The target is a glyoxalase from Saccharospirillaceae: MASNSEHTLVWMDIPVADLDRALTFYRQVLNRTLDDYRPNNPMAVVRSPGGVSCALIEKPSETGQGYGPLPYFNCAGRLDQALSQAKLNGGRILQDIQSIEPYGYRAIVLDSEGNRIALHSPER

The starting binder is a nanobody (VHH): EVQLVESGGGLVQPGRSLTLSCAASGFPVSSNGMGWYRQAPGKQRELVAAIAFGFTYYADSVKGRFTISRDNAKNSIYLQMNSLRPEDTALYYCAARETPYSPYYWGQGTQVTVSS

This is the structural model for those sequences.
């Protein structure tokens, strides 16, 4: 049985301007359970048991051109190497490696095409 | 309201085992980052085990001895602690974050004391 550690992605942030509107959209389009964390956190999680889940996060400033969904790529055990390769291959660091306990470590880069992506590892 | 309630701590002899439990309410354990932290007297709180994004993590000092697990039906996580050592003596906390951006939620802690 494949684990989440074999997937290319481990998570995704989907910025939204209006969480109620987005919940209606994603519930209808995906036909999946969404956990609404309000009022404690302006977000909801689209569950994918055994797969990759994603968050709808109220970040209106990130819903436009030059932003959008932020995929977290699986770089387990090789995050420093992956970040070095991103720099060497036309990418640019937006946020250097930081701890996001208990989620592990994340860096945010622009890829060679100008898309924002996250690189992730459970350990450094 | 998010609440995390730890239980299962106690006084044990070296080499014995304990299981810690963390019951969550207002927070589904199934999709979110959860971890066990510990703080010994005079030391900083440290992450000892975590389950997030489909991975498990263990600090080097506990790897091979401790196991974190999740029970979605009981909305709980556990820490199985085997081969306990005096240096594992600490106040153990359950912690949770809904996303990598979210504030931490903390339990009140459960004391583990390992001594002969």
């Amino acid at each position: 049985m494949a684990s989440n550690s074999e997937h290319t992605l481990v998570w995704m942030d989907i910025p939204v301007a209006d969480l109620d509107r987005a919940l209606t959209f994603y519930r209808q389009v995906l036909n999946r359970t969404l956990d609404d964390y309000r009022p404690n956190n302006p977000m909801a999680v689209v569950r994918s048991p055994g797969g990759v889940s994603c968050a709808l996060i109220e970040k209106p400033s990130e819903t436009g051109q030059g932003y959008g969904p932020l995929p977290y790529f699986n770089c387990a055990g090789r995050l420093d190497q992956a970040l070095s390769q991103a720099k060497l291959n036309g990418g640019r660091i937006l946020q250097d490696i930081q701890s996001i306990e208990p989620y592990g470590y994340r860096a945010i880069v622009l890829d060679s095409e100008g898309n924002r992506i996250a690189l992730h590892s459970p350990e450094r | 309201e998010v609440q995390l309630v730890e239980s299962g701590g106690g006084l044990v002899q070296p080499g014995r085992s304990l299981t810690l439990s963390c019951a969550a309410s207002g927070f589904p354990v199934s999709s979110n980052g959860m971890g066990w932290y510990r703080q010994a007297p005079g030391k900083q709180r440290e992450l000892v085990a975590a389950i997030a994004f489909g991975f498990t993590y263990y600090a080097d000092s506990v790897k091979g001895r401790f196991t974190i697990s999740r029970d979605n039906a009981k909305n709980s996580i556990y820490l199985q602690m085997n081969s306990l050592r005096p240096e594992d003596t600490a106040l153990y906390y359950c912690a949770a974050r809904e996303t990598p951006y979210s504030p931490y939620y903390w339990g009140q802690g459960t004391q583990v004391t390992v001594s002969s």

Residues are numbered sequentially along each chain, not by an antibody scheme. Every structure here is predicted, and each verdict on binding is computed from the modelled interface rather than measured.

The site spans several target strands and their neighboring loops. From the binder's CDR2 loop, Phe53 rests in a largely aromatic pocket formed by target Val10, Trp11, Tyr72, Tyr103 and His120, with binder Phe55 alongside. From CDR3, Tyr101 hydrogen-bonds to target Asp13, Tyr72 and Arg106. All three CDRs and part of the framework gather around the target stretch from Ile100 to Tyr103.

## Variant 1: Phe53Ile and Pro100Tyr

With Phe53Ile in CDR2 and Pro100Tyr in CDR3, predicted binding is far weaker than at the start. The variant cannot be placed reliably, so its contacts are unknown. Isoleucine removes the ring from the aromatic pocket, while tyrosine replaces a rigid proline lying against target Ile100 and Tyr103. Either could be responsible, and neither is kept.

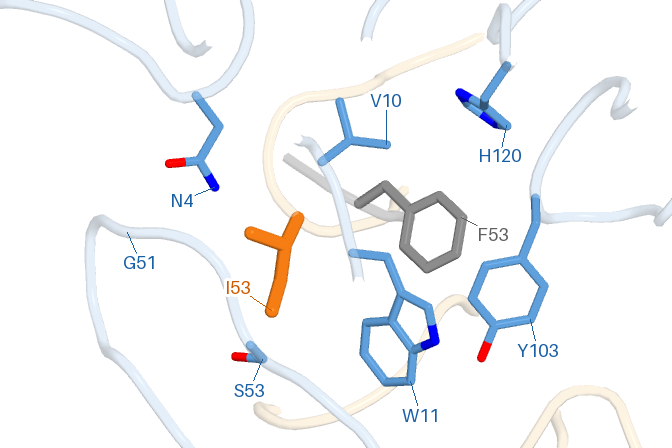
Phe53Ile is overlaid on the earlier pose near target Val10, Trp11 and Tyr103, with the old side chain gray, the new one orange and target residues blue. Each close-up shows one of several predicted models, with close polar atoms joined by dashes; the text goes by what most predictions agree on, which may be fewer bonds.

## Variant 2: Tyr101Lys and Ser102Leu

The CDR3 edits Tyr101Lys and Ser102Leu bring a large predicted loss against the starting design. No dependable binding arrangement emerges. Lysine probably cannot reproduce the way tyrosine both hydrogen-bonds and leans on target Ile57, and leucine lacks serine's hydroxyl for bonding to target Asn41. Their effects cannot be separated, and both are dropped.

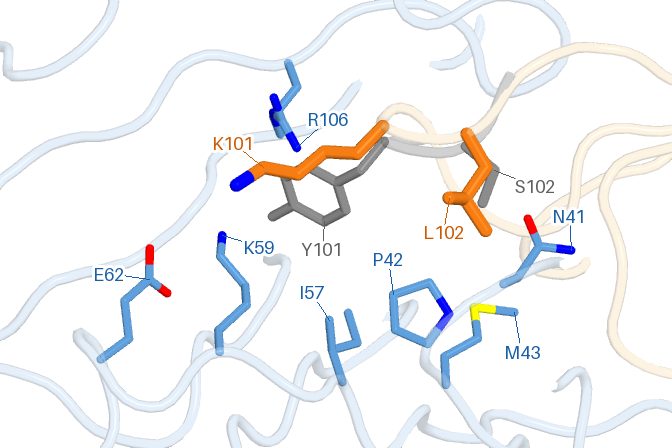
Tyr101Lys and Ser102Leu are shown with target Asn41, Met43, Ile57 and Arg106.

## Variant 3: Phe53Val

On its own, Phe53Val is computed to be highly unfavorable, so the starting design stands. The model no longer settles on a docking position. Valine is hydrophobic but short and branched, which suggests that the pocket needs a side chain with enough reach and flat surface to meet its aromatic walls.

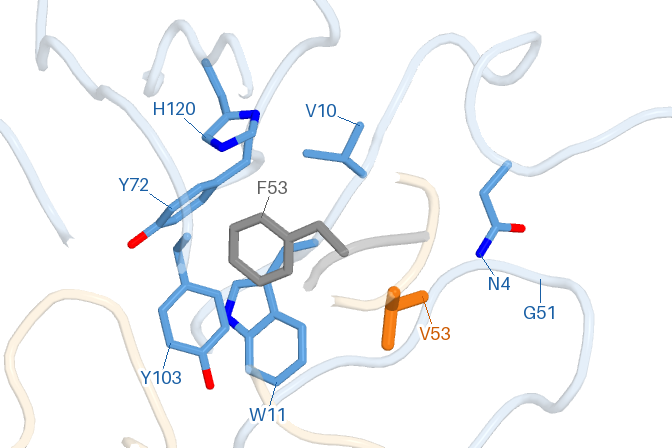
Phe53Val is overlaid on the earlier pose among target Val10, Trp11, Tyr72, Tyr103 and His120.

## Variant 4: Phe53Trp

Phe53Trp makes predicted binding stronger than at the start. Tryptophan touches the same target residues as phenylalanine: Val10, Trp11, Tyr72, Tyr103 and His120. With the partners unchanged, the likely explanation is that the larger indole ring fills the pocket more completely. This becomes the best design so far.

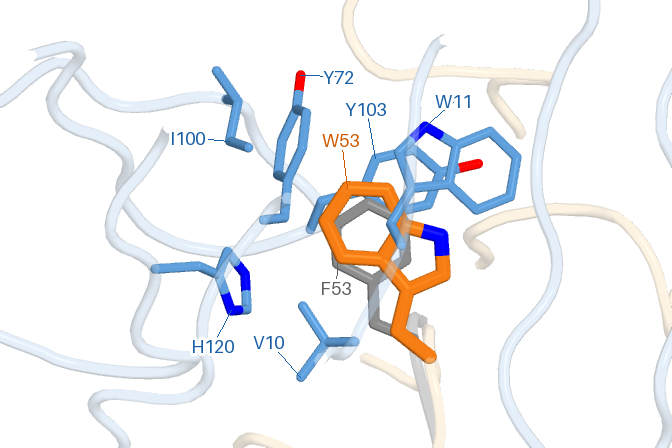
Phe53Trp is shown among target Val10, Trp11, Tyr72, Ile100, Tyr103 and His120.

## Variant 5: Ser31Lys and Phe55Tyr

Adding Ser31Lys in CDR1 and Phe55Tyr in CDR2 to the Trp53 design gives a predicted loss. Lys31 forms a salt bridge with target Asp35, and Tyr55 hydrogen-bonds to target Asn74. However, the ring at 55 gives up target Ser5 and His120 while picking up Asn4, and binder Thr99 leaves target Trp11. The new polar contacts may not repay the altered packing and the cost of shedding water. Neither edit is kept.

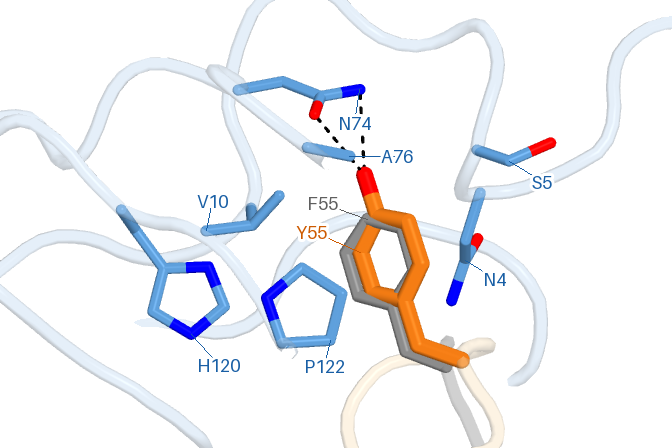
Phe55Tyr is shown with target Asn4, Ser5, Val10, Asn74 and His120.

## Variant 6: Asn32Tyr

Predicted binding is much weaker with Asn32Tyr in CDR1, and the Trp53 design stays. Asn32 only grazes target Tyr37 and Tyr103 in that design, and the variant has no trustworthy placement. A bulky ring may be hard to accommodate among the present neighbors, but the contacts do not explain so large an effect.

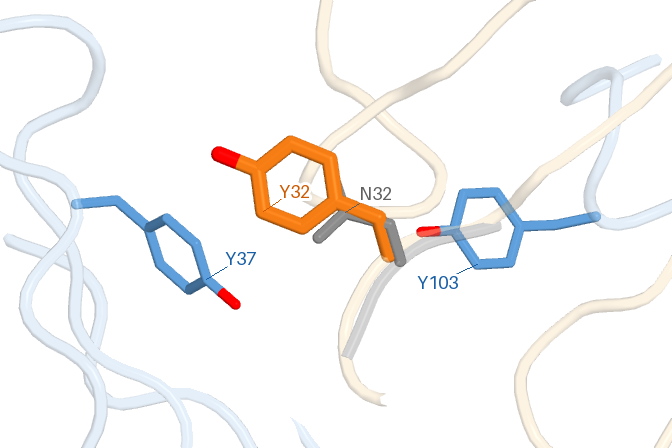
Asn32Tyr is overlaid on the earlier pose beside target Tyr37 and Tyr103.

## Variant 7: Gly54His

Gly54His in CDR2 leaves predicted binding about the same. Glycine has no consistent partner, whereas histidine meets target Ser5, His7, Gly50 and Gly51 and hydrogen-bonds to the Gly51 backbone. Binder Thr56 also gains hydrogen bonding to target Ser3. These contacts may be worth little because they involve a peripheral, possibly flexible surface. The edit is not carried forward.

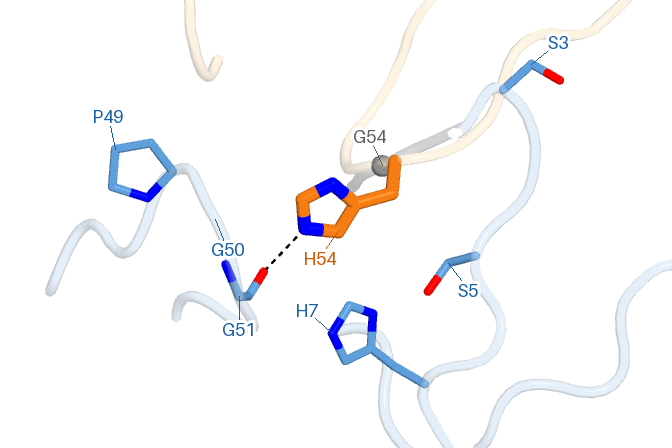
Gly54His is shown with target Ser5, His7, Gly50 and Gly51.

## Variant 8: Gly33Asn and Trp53Phe

Combining Gly33Asn in CDR1 with the reversal Trp53Phe produces a large predicted loss, and both are discarded. No reliable complex is found. Since Phe53 docks well in the starting design, which differs from this variant only at 33, asparagine is implicated. The backbone of Gly33 hydrogen-bonds to target Tyr103, and so close an approach may leave little room for a side chain.

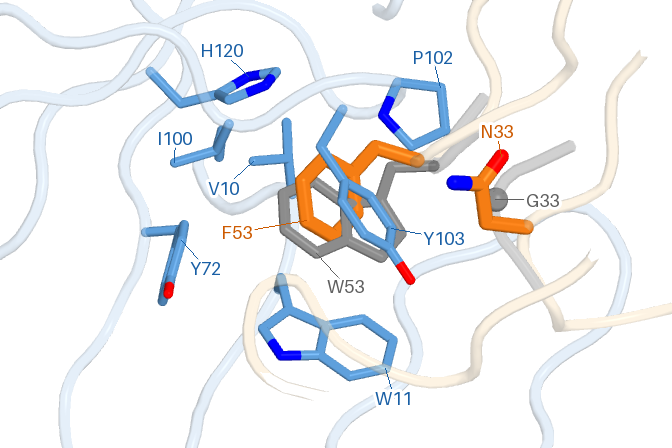
Trp53Phe and Gly33Asn are shown with target Trp11, Tyr72, Pro102 and Tyr103.

## Variant 9: Gly54Thr

Gly54Thr is computed to be roughly neutral. Threonine adds a hydrogen bond to target Ser5 and rests against target Gly50, where glycine has no lasting contact. As with histidine, touching more of this edge seems to add little, and the best design so far keeps Gly54.

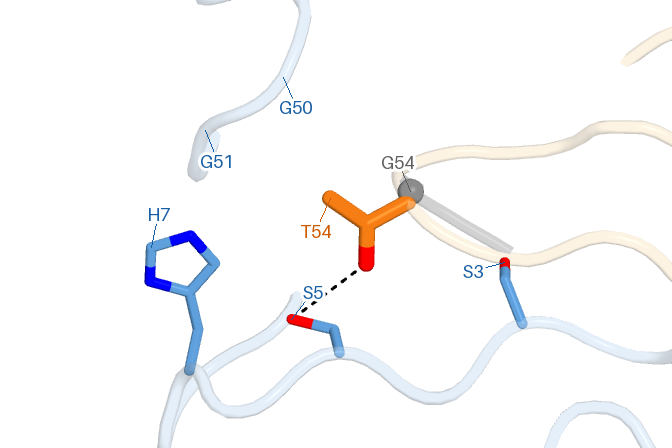
Gly54Thr is shown near target Ser3, Ser5 and Gly50.

## Variant 10: Trp53Phe and Tyr104Trp

When Trp53Phe is paired with Tyr104Trp in CDR3, predicted binding is weaker. Phe53 keeps the same pocket partners with a smaller ring. Trp104 lies against target Glu101 and Pro102 but loses tyrosine's hydrogen bond to the Glu101 backbone. Undoing the gain of variant 4 could account for the result, so the effect of Trp104 is uncertain. Both edits are set aside.

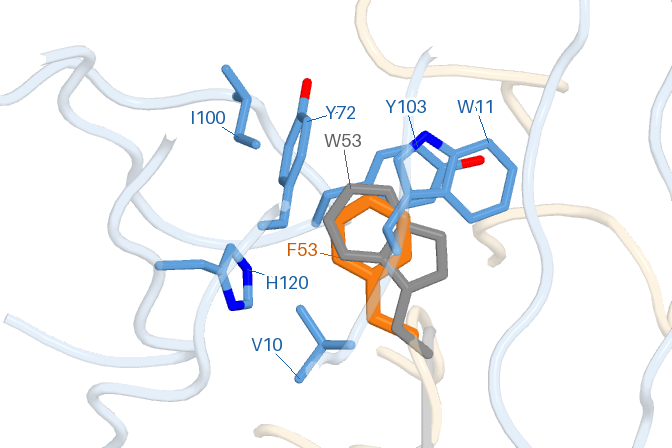
Trp53Phe is shown among target Val10, Trp11, Tyr72, Tyr103 and His120.

## Variant 11: Glu98Arg and Ser102Met

Glu98Arg and Ser102Met, both in CDR3, yield a predicted gain over the Trp53 design. Arg98 preserves the packing against target Tyr37 and the backbone hydrogen bond to target Tyr103, and now also hydrogen-bonds to that Tyr37 and reaches target Val45. Met102 exchanges serine's hydrogen bond to target Asn41 for packing across target Tyr37, Asn41 and Met43.

Both long side chains plausibly cover this partly hydrophobic patch better, though neither can be credited alone. Elsewhere, binder Phe55 gains contact with target Asn74, and binder Ser31 loses target Arg47. Both edits join Trp53 in the best design so far.

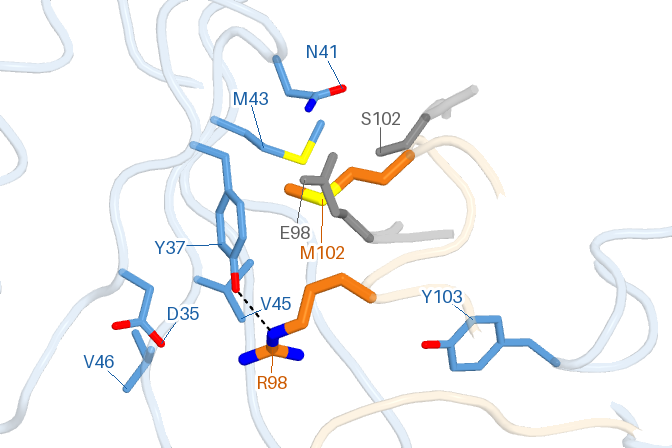
Glu98Arg and Ser102Met are shown with target Tyr37, Asn41, Met43, Val45 and Tyr103.

## Variant 12: Gly54Glu and Tyr101Lys

Against the updated design, Gly54Glu with Tyr101Lys is computed to be very unfavorable, and neither is kept. The binder's placement becomes uncertain. Gly54 only skims target Ser3, Asn4 and Ser5, while Tyr101 bonds to target Asp13, Tyr72 and Arg106. Lysine at 101 is the likelier cause, having also featured in variant 2, although a negative charge at 54 may contribute.

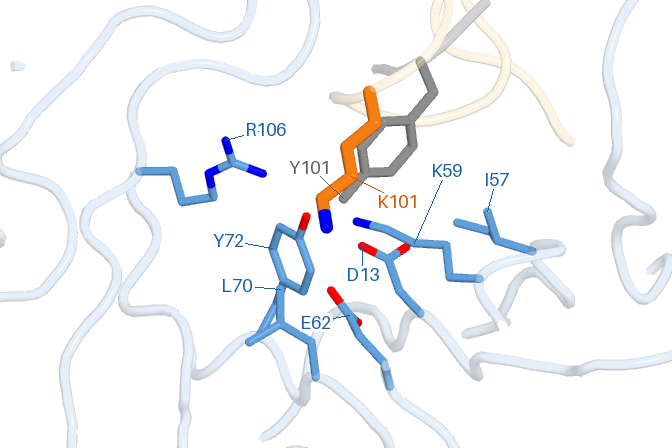
Tyr101Lys is shown with target Asp13, Ile57, Tyr72 and Arg106.

## Variant 13: Phe55Tyr and Thr99Met

A large predicted loss follows from Phe55Tyr in CDR2 with Thr99Met in CDR3. Tyr55 again hydrogen-bonds to target Asn74, this time losing target Ala76, while Met99 keeps threonine's partners, target Trp11 and Met43. Further away, binder Tyr57 leaves target Glu123, and binder Arg98 loses both its hydrogen bond to target Tyr37 and its contact with target Val45. Added bulk at either position may shift how the binder sits. Both edits are dropped.

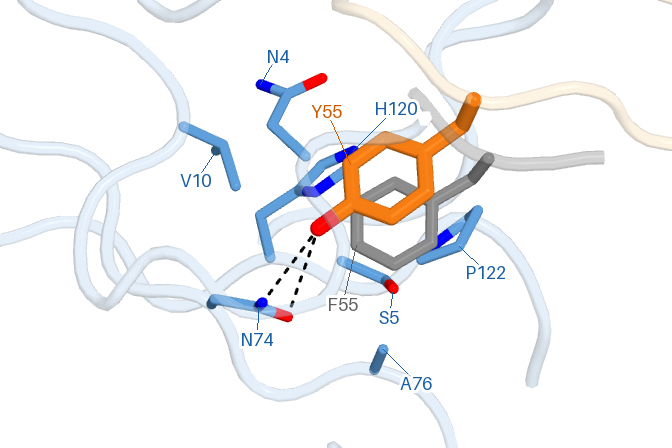
Phe55Tyr is shown with target Val10, Asn74, Ala76, His120 and Pro122.

## Variant 14: Trp53Ala and Arg98Ile

Trp53Ala and Arg98Ile together make predicted binding far weaker, leaving the best design so far unchanged. The model offers no credible docking. Alanine would leave the aromatic pocket mostly empty, and isoleucine cannot make arginine's side-chain hydrogen bond to target Tyr37. The earlier valine result suggests that shrinking residue 53 could be enough by itself.

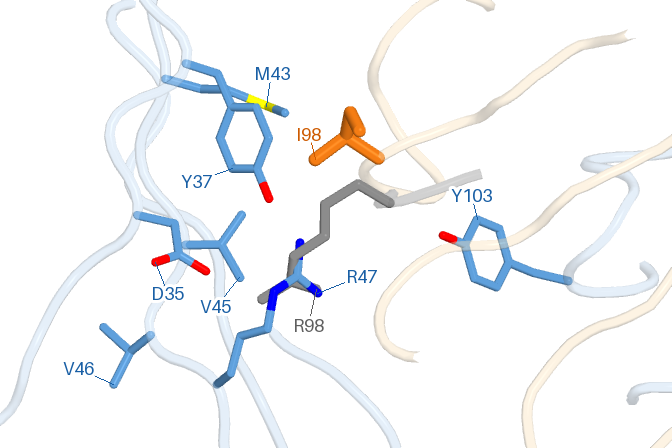
Arg98Ile is shown with target Asp35, Tyr37, Val45 and Tyr103.

## Variant 15: Asn32Tyr and Tyr104Phe

Asn32Tyr in CDR1 with Tyr104Phe in CDR3 is computed to be favorable, and both enter the best design so far. Phe104 gives up the hydrogen bond to the target Glu101 backbone and instead lies against target Glu101 and Pro102, a surface that may suit a nonpolar ring. Tyr32 only brushes target Tyr37 and Tyr103, much as asparagine brushes Tyr103.

Recall that Asn32Tyr alone gives a large predicted loss in variant 6. Its effect apparently depends on the rest of the binder, which now differs at 98, 102 and 104. The contacts do not show why, or which edit supplies the gain.

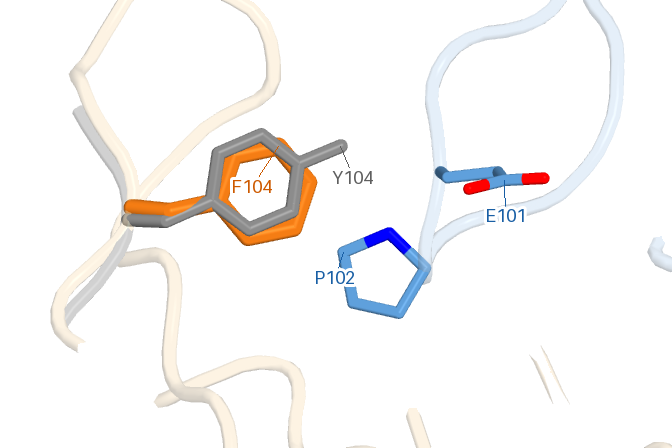
Tyr104Phe is shown beside target Glu101 and Pro102.

## Variant 16: Tyr32Met and Trp53His

With Tyr32Met and Trp53His, predicted binding is much weaker, and neither edit is adopted. The complex cannot be modelled with confidence. Tyr32 makes only glancing contact, whereas Trp53 spans the pocket and reaches target Ile100. Histidine is aromatic but smaller and more polar, so it is the more plausible cause, though methionine is not cleared.

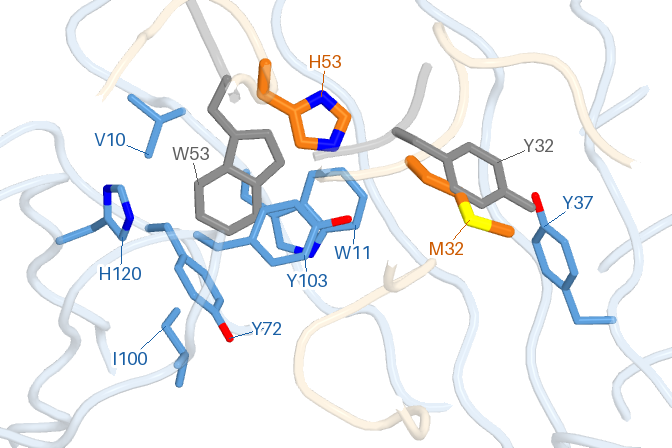
Trp53His and Tyr32Met are shown with target Trp11, Tyr37, Tyr72, Tyr103 and His120.

## The resulting design

The best design overall is variant 15, whose predicted binding is far stronger than at the start, with a confidently modelled interface. It carries Asn32Tyr, Phe53Trp, Glu98Arg, Ser102Met and Tyr104Phe.

Its sequence is: EVQLVESGGGLVQPGRSLTLSCAASGFPVSSYGMGWYRQAPGKQRELVAAIAWGFTYYADSVKGRFTISRDNAKNSIYLQMNSLRPEDTALYYCAARRTPYMPFYWGQGTQVTVSS

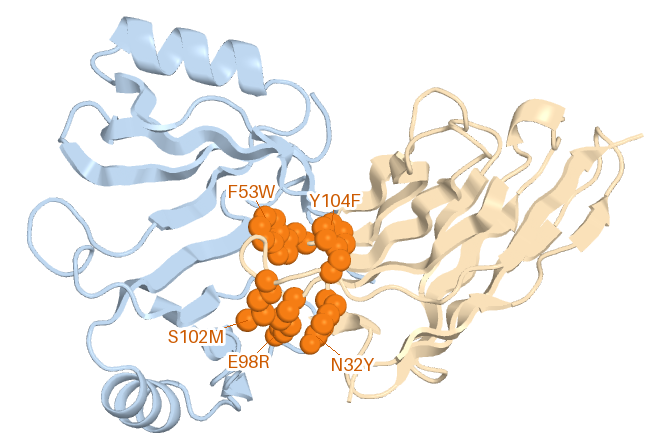
The whole final complex is shown with the target pale blue, the binder pale orange and the side chains that differ from the start as orange spheres.

## What this target wants

The predictions favor a large aromatic side chain at binder position 53, in the pocket around target Trp11, Tyr72 and Tyr103. Tryptophan does best and phenylalanine is workable, while every variant with something smaller shows a large predicted loss. They also favor keeping Phe55 beside that pocket, Tyr101 against target Asp13, Tyr72 and Arg106, and Gly33 where the binder backbone approaches target Tyr103.

In CDR3, the predictions favor the long side chains of Arg98 and Met102, as a pair, over the patch around target Tyr37. They favor Phe104 against target Glu101 and Pro102 in combination with binder Tyr32, which should not be assumed to transfer to other backgrounds.

Beyond a small residue at 53 or asparagine at 33, the edits to avoid are Tyr101Lys and Phe55Tyr, which repeatedly accompany predicted losses, although always with another edit. Extra contacts from position 54 bring no clear predicted benefit. Overall, the models favor filling the central pocket and preserving the Tyr101 hydrogen bonds over adding polar contacts at the rim.